Nanobody variants against an Amphi-Trp domain protein

The target was an Amphi-Trp domain-containing protein from Halobacteria.

Target sequence: MPEEQLFKTEEQSPRAEIARALRDAADQIDSGHVTLASDTAEQRVTVPEQPRFEVELERLTDSDSGEQRYELEYEIRWTQ

Starting nanobody, numbered sequentially along the chain: QVQLQESGGGLVQAGGSLRLSCAASGTISRFGSLGWYRQAPGKERELVAGIYSSGRTEYADSVKSRFTISRDNAKNTVYLQMNSLKPEDTAVYYCAASLAATPSPAYWGQGTQVTVSS

Co-folded model of the target and the binder:
Amino acid sequence: MPEEQLFKTEEQSPRAEIARALRDAADQIDSGHVTLASDTAEQRVTVPEQPRFEVELERLTDSDSGEQRYELEYEIRWTQ
Amino acid sequence: QVQLQESGGGLVQAGGSLRLSCAASGTISRFGSLGWYRQAPGKERELVAGIYSSGRTEYADSVKSRFTISRDNAKNTVYLQMNSLKPEDTAVYYCAASLAATPSPAYWGQGTQVTVSS
Repeated sequence: MPEEQLFKTEEQSPRAEIARALRDAADQIDSGHVTLASDTAEQRVTVPEQPRFEVELERLTDSDSGEQRYELEYEIRWTQ
Repeated sequence: QVQLQESGGGLVQAGGSLRLSCAASGTISRFGSLGWYRQAPGKERELVAGIYSSGRTEYADSVKSRFTISRDNAKNTVYLQMNSLKPEDTAVYYCAASLAATPSPAYWGQGTQVTVSS
């Protein structure tokens, strides 16, 4: 399926600030209505009552340097 | 653009109370949270109290039970009621707002000085 990116933010942040952002997200998900906002964009999303929730941890190893990068993902998916 | 303006700071004796106000220009619906930070000389800025869009609140351990954060949506204003003040509470207090989905506070006030004398 083609992918359309409707909203994206990315920043390096202290762990405590990330946790506060996730607490906000959790409250919004519980209400069923999520606002995503940045300096340049805003999206309002309705989350259904029973979405699919996936948690994934990946490790990527650079074959040349041996450097390891980790990705921790929390994904909420549904169809409309 | 959103602007945040603090008021209510000043000099108070230990054991006293102050109420800080933070007025926001424009709607606060884009914020995931609003909060109060403080910075004493030679120290890093620290979160004192926060209020989420849900109404849920949080506090630094050092101010728990003494400080209360609240908001008035009709006035676009957030308050910090500070009771039982101690000299250790002396700092510049900043109002800050984080946009929804963005961890770092996007908007900061200019700060208001709170000085607690013994």

All structures, and the effect of each change on binding, were computed rather than measured.

1. The p.Pro103Trp variant was dropped: it was predicted to bind the target worse. In the starting reference, Pro103 of CDR3 nestled among target Glu11, Ser13, Glu17, Ile18 and Ala21, where a loop meets a helix. With tryptophan the nanobody could not be placed reliably, perhaps because the indole was too large for that niche.

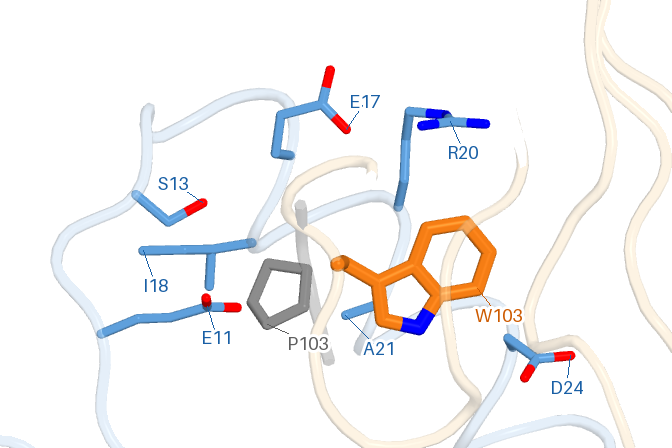
The p.Pro103Trp change, with the old side chain gray, the new one orange, and target residues including Glu11, Glu17 and Ile18 blue. In every panel, a dashed line is a polar contact in that particular model; some don't hold up in repeat predictions, and the text doesn't count them.

2. I'd call p.Leu99Asn + p.Ala101Leu a loser for predicted binding. Both CDR3 positions had rested on a target strand, Leu99 against its Ala37 and Ser38, and Ala101 against its Leu36. No trustworthy complex emerged, so the cost of polarity at 99 could not be separated from that of bulk at 101.

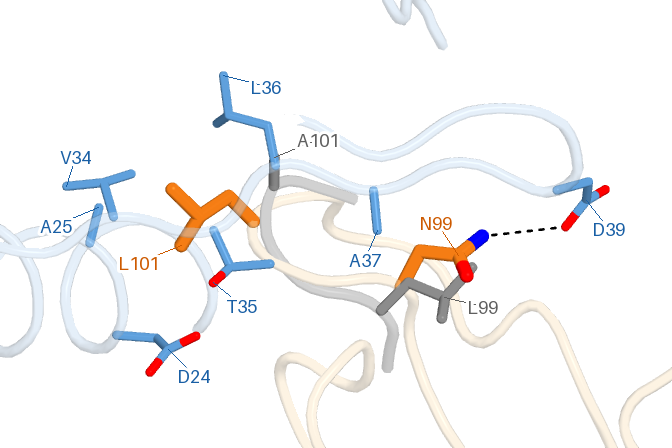
The p.Leu99Asn + p.Ala101Leu changes with target Thr35, Leu36 and Ala37.

3. Our model suggested that p.Arg56Val + p.Thr102Gly hindered recognition of the target. Arg56 of CDR2 had formed a salt bridge with target Asp27 and a hydrogen bond to the backbone of target Arg23, while Thr102 of CDR3 had bonded to the backbone of target Ala37. Neither replacement has a side chain capable of such bonds, but the binding mode was too uncertain to show what was lost.

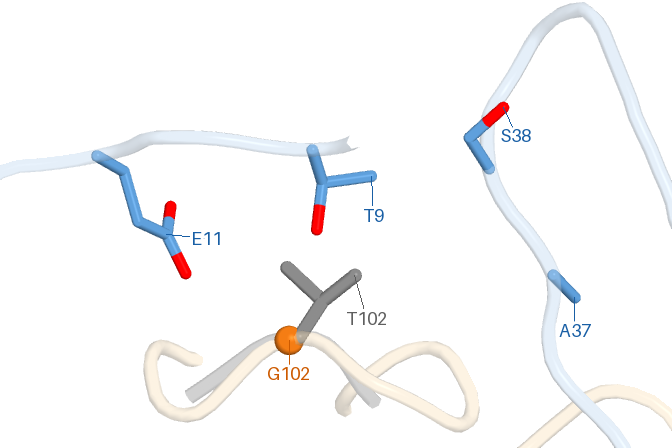
The p.Thr102Gly change with target Thr9, Glu11, Ala37 and Ser38.

4. The p.Tyr52Phe + p.Ala101Asn variant brought no predicted gain or loss. In CDR2, Phe52 kept tyrosine's contact with target Asp24 but not with Arg23, and binder Ser53 lost its hydrogen bond to Asp24. Asn101 retained target Leu36, reached Ala25, and bonded to Gln28 and the Thr35 backbone. These effects may have cancelled; the reference stood.

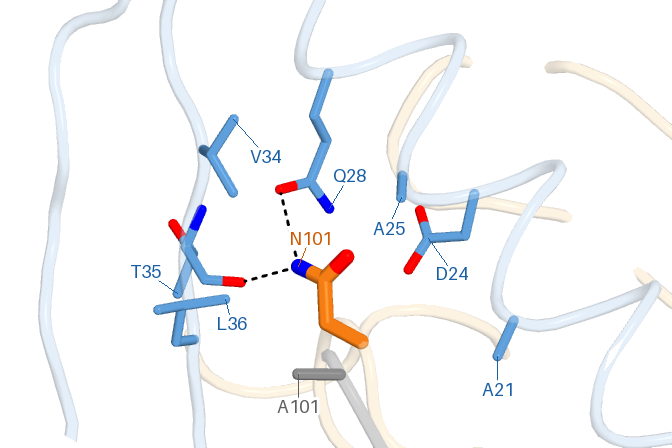
The p.Ala101Asn change with target Ala25, Gln28, Thr35 and Leu36.

5. I'd call p.Ser53Gly + p.Ser54Phe neutral for modelled binding. These CDR2 serines had hydrogen-bonded to Asp24 and Asp27, respectively, on the target helix. Gly53 only grazed Asp24, whereas Phe54 lay across target Asp27, Gln28 and Ser31. Broader packing plausibly offset the missing bonds, and neither change was kept.

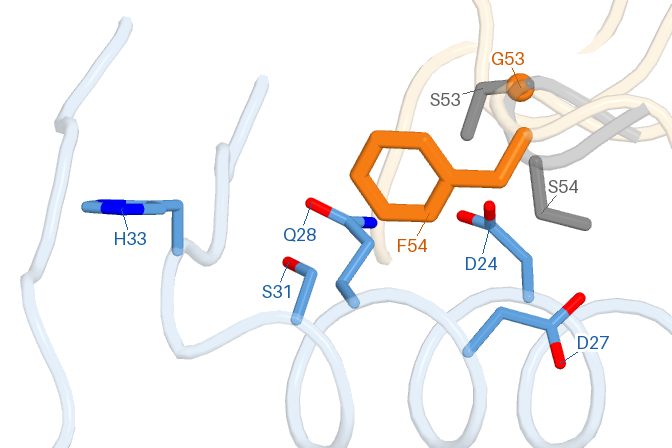
The p.Ser53Gly + p.Ser54Phe changes with target Asp24, Asp27, Gln28 and Ser31.

6. Our model suggested that p.Ala101Tyr weakened recognition. The small CDR3 alanine had sat against target Leu36, and tyrosine left no convincing arrangement of the complex. Since asparagine was tolerated in variant 4 and leucine was part of a losing pair, this position probably disfavored large or bulky nonpolar groups.

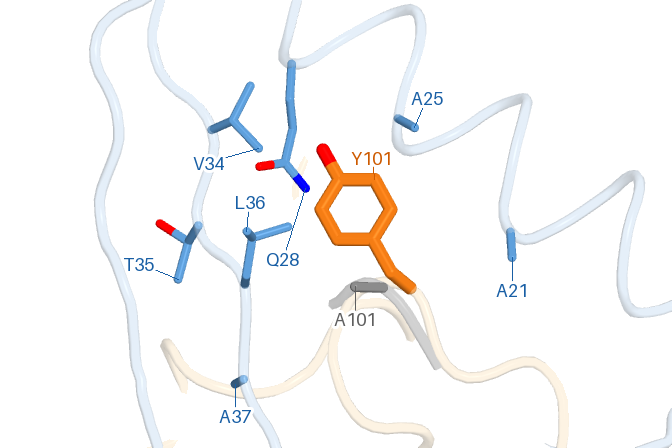
The p.Ala101Tyr change with target Ala25, Gln28 and Leu36.

7. The p.Arg30Lys variant showed no computed gain or loss and was set aside. Arg30 of CDR1 had touched target Ala37, bonded to the Ser38 backbone and formed a salt bridge with Glu42. Lysine merely brushed Ala37, and binder Glu58 also lost its salt bridge to target Arg20. These interactions apparently contributed little.

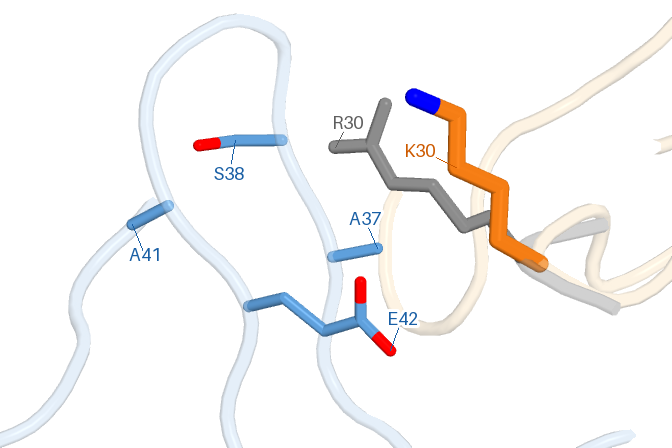
The p.Arg30Lys change with target Ala37, Ser38 and Glu42.

8. I'd call p.Arg30Tyr + p.Arg56Lys a loss for expected binding. The arginines, in CDR1 and CDR2, had paired with target Glu42 and Asp27, respectively. Tyrosine carries no charge, and lysine lacks arginine's broad hydrogen-bonding group. Either might have mattered, but there was no dependable structure to inspect.

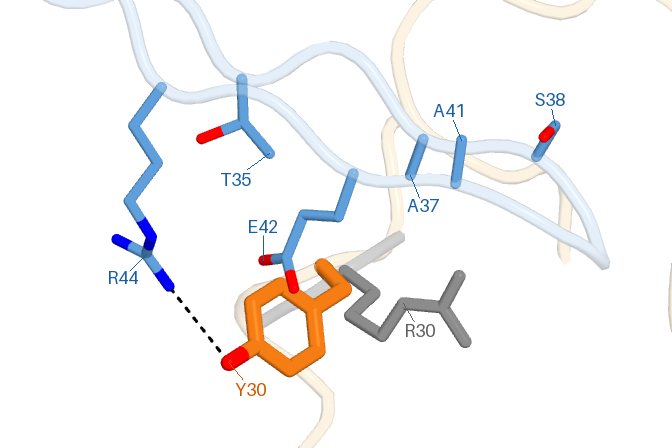
The p.Arg30Tyr change with target Ala37, Ser38, Glu42 and Arg44.

9. Our model suggested that p.Ser54Ala + p.Leu99Phe enhanced recognition, and this variant became the reference. Ala54 gave up serine's hydrogen bond to target Asp27 but stayed against it. Phe99 extended leucine's coverage of target Ala37 and Ser38 to Asp39. Binder Tyr107 gained a hydrogen bond to Asp39, and the binder's Ala101 backbone gained one to target Thr9, while binder Ala100 left target Thr35. The flat ring may have reseated CDR3 along the strand, although neither change was tested alone.

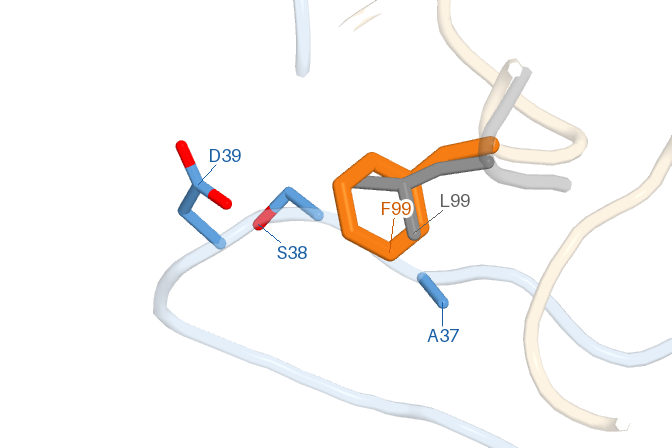
The p.Leu99Phe change with target Ala37, Ser38 and Asp39.

10. The p.Ser33Leu variant was a keeper, predicted to bind better, and became the reference. This CDR1 serine had made no lasting target contact, whereas leucine reached Arg20 on the target helix. Arginine has a hydrocarbon stem beneath its charged tip, which likely offered leucine a useful packing surface.

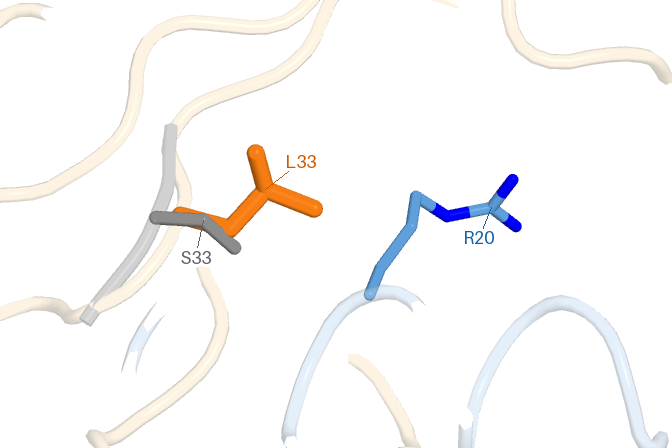
The p.Ser33Leu change with target Arg20.

11. I'd call p.Tyr52Trp a heavy loser for predicted binding. Tyr52 had lain against target Arg20, Arg23 and Asp24. Tryptophan added a hydrogen bond to the Arg20 backbone but lost Arg23. Binder Ser53 also lost its bonds to Asp24, and binder Arg56 its bond to the Arg23 backbone. With phenylalanine tolerated in variant 4, the larger ring seemed to have displaced its CDR2 neighbors.

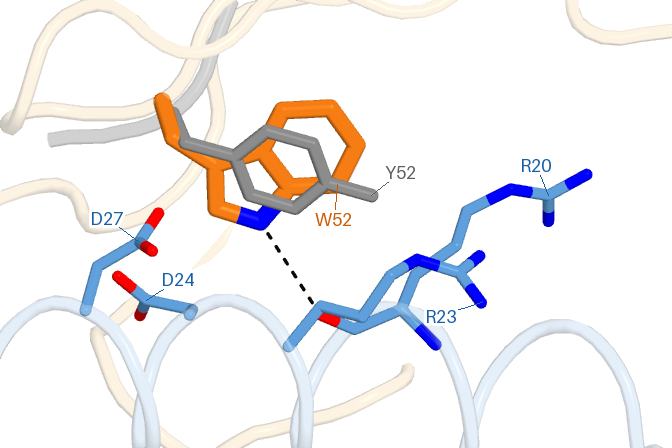
The p.Tyr52Trp change with target Arg20, Arg23, Asp24 and Asp27.

12. Our model suggested that p.Pro103Leu + p.Ser104Asn severely hindered recognition. In CDR3, Pro103 had occupied the niche between target loop and helix, while Ser104 had hydrogen-bonded to target Glu11 and Ser13. The variant had no credible placement. Losing proline's compact ring was a plausible cause, given variant 1, though asparagine could have contributed.

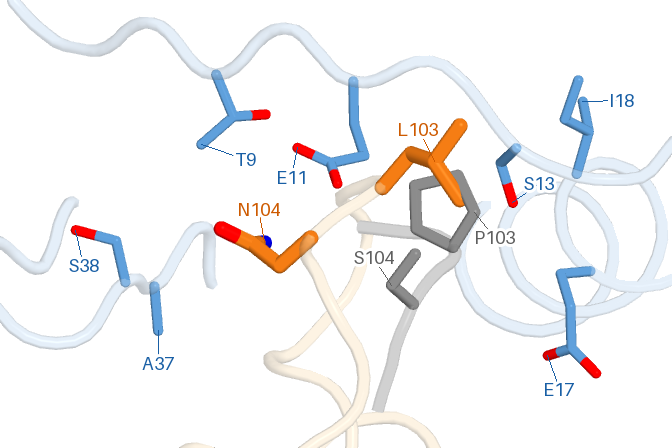
The p.Pro103Leu + p.Ser104Asn changes with target Glu11, Ser13, Glu17 and Ile18.

13. The p.Arg30Lys variant, made on the updated reference, again gave no predicted gain or loss and was not kept. Arg30 had retained only its salt bridge to target Glu42, and lysine made no persistent contact. That bridge again looked dispensable.

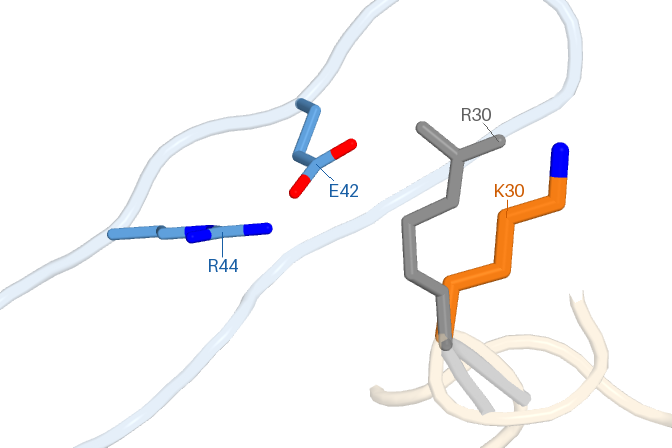
The p.Arg30Lys change with target Glu42 and Arg44.

14. I'd call p.Leu33Ser + p.Phe99Tyr a loser for computed binding. Tyr99 preserved the ring's packing and added a hydrogen bond to target Asp39. However, Ser33 no longer reached target Arg20, and binder Glu58 lost its salt bridge to target Arg23. Undoing variant 10 could explain the decline, so tyrosine itself was not shown to be harmful.

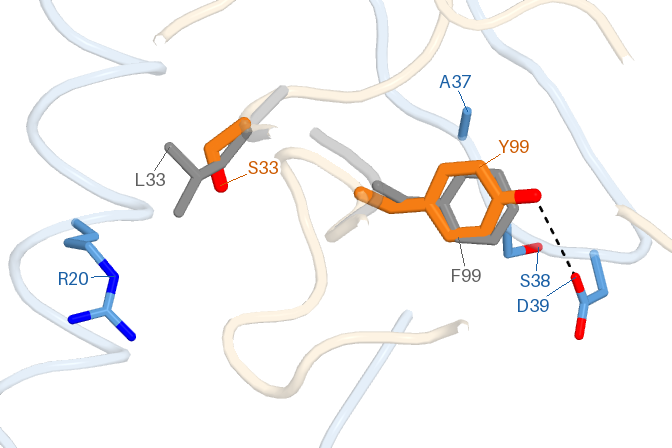
The p.Leu33Ser + p.Phe99Tyr changes with target Arg20, Ala37, Ser38 and Asp39.

15. Our model suggested that p.Gly32Leu impaired recognition. Gly32 of CDR1 had skimmed target Asp24, and leucine found no stable partner. Binder Phe31, Leu33 and Ala101 gained contacts with target Thr35, Asp24 and Phe7, respectively. Meanwhile, binder Ala54 left target Asp27, and binder Arg56 lost its bond to the target's Arg23 backbone. The added bulk may have shifted the loops at CDR2's expense.

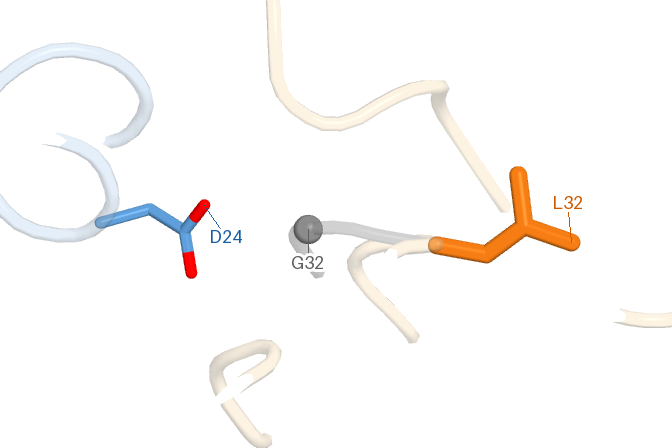
The p.Gly32Leu change with target Asp24.

16. The p.Arg30Lys + p.Thr102Ile variant was a keeper, with better predicted binding, and became the reference. Lys30 gave up the salt bridge to target Glu42 and only grazed Ala37. In CDR3, Ile102 kept threonine's contact with target Thr9 and added Ser38. Because p.Arg30Lys alone was neutral on the same reference, the gain probably came from isoleucine, which is branched like threonine but offers more nonpolar surface.

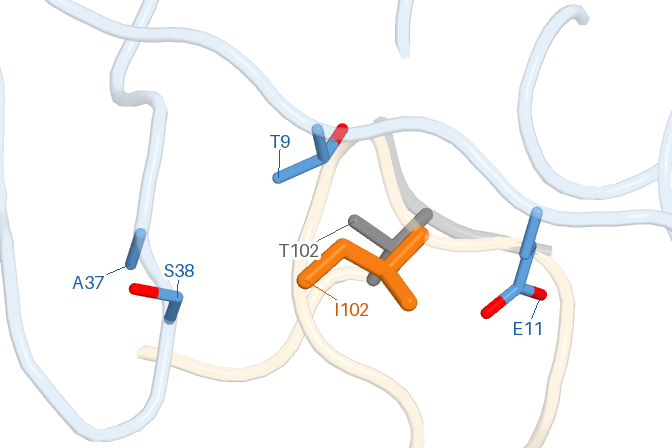
The p.Thr102Ile change with target Thr9, Glu11, Ala37 and Ser38.

17. I'd call p.Ser53Thr + p.Ser104Gly a loss for modelled binding. Thr53 preserved serine's hydrogen bonds to target Asp24. Gly104 lost the bonds to target Glu11 and just brushed Glu17, and binder Pro103 also slipped off Glu11. New links from binder Tyr37 to target Glu17 and binder Glu58 to target Arg20 did not compensate. The contacts pointed toward position 104, though it was not changed alone.

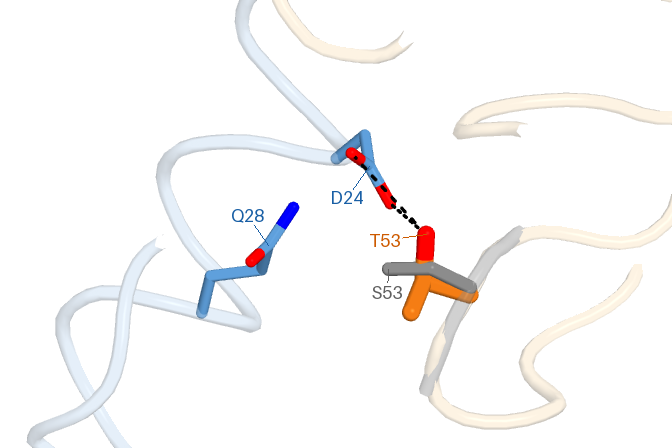
The p.Ser53Thr change with target Asp24 and Gln28.

18. Our model suggested that p.Pro103Phe greatly hindered recognition. Proline had still fitted among target Glu11, Ser13, Glu17, Ile18 and Ala21, and phenylalanine left the nanobody's position unresolved. As with tryptophan and leucine, the likely cause was excess bulk, loss of proline's backbone constraint, or both.

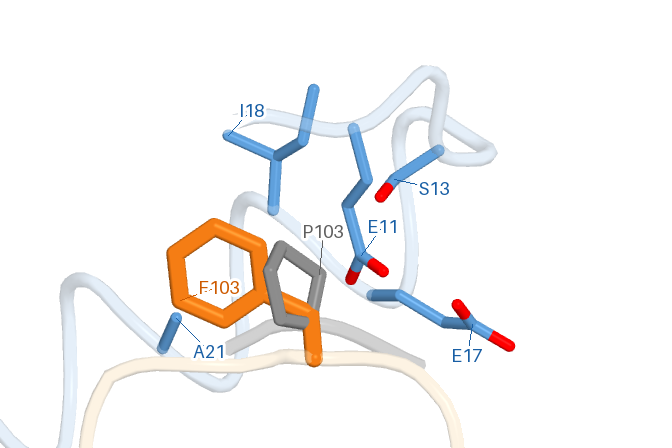
The p.Pro103Phe change with target Glu11, Ser13, Glu17, Ile18 and Ala21.

The best design was variant 16, carrying p.Arg30Lys + p.Ser33Leu + p.Ser54Ala + p.Leu99Phe + p.Thr102Ile. It was predicted to bind far better than the start, with moderate confidence in the modelled interface.

Final sequence: QVQLQESGGGLVQAGGSLRLSCAASGTISKFGLLGWYRQAPGKERELVAGIYSAGRTEYADSVKSRFTISRDNAKNTVYLQMNSLKPEDTAVYYCAASFAAIPSPAYWGQGTQVTVSS

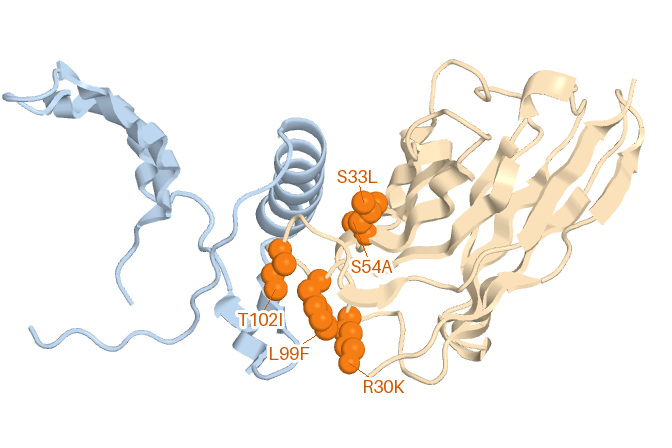
The final complex, with the target pale blue, the binder pale orange, and side chains that differ from the start as orange spheres.

The predictions favored a binder that gripped the target helix with CDR2 and spanned the neighboring loop and strand with CDR3. On the helix, they favored nonpolar packing against target Arg20 from binder Leu33 and framework Leu47, a single aromatic ring at binder position 52, and a small hydroxyl side chain at 53 for target Asp24. Complementary charges completed this patch, with binder Arg56 facing target Asp27 and binder Glu58 facing target Arg23.

In CDR3, they favored proline at 103 and serine at 104 to bond with target Glu11. Added nonpolar surface accompanied gains at Phe99, over target Ala37 to Asp39, and at Ile102, against target Thr9 and Ser38, although each arrived with another change. The salt bridge from binder position 30 and the hydrogen bond from 54 appeared expendable. The predictions argued against replacing Pro103, putting tryptophan at 52, adding bulky residues at 32 or 101, and accepting a new hydrogen bond at the cost of established contacts on the helix.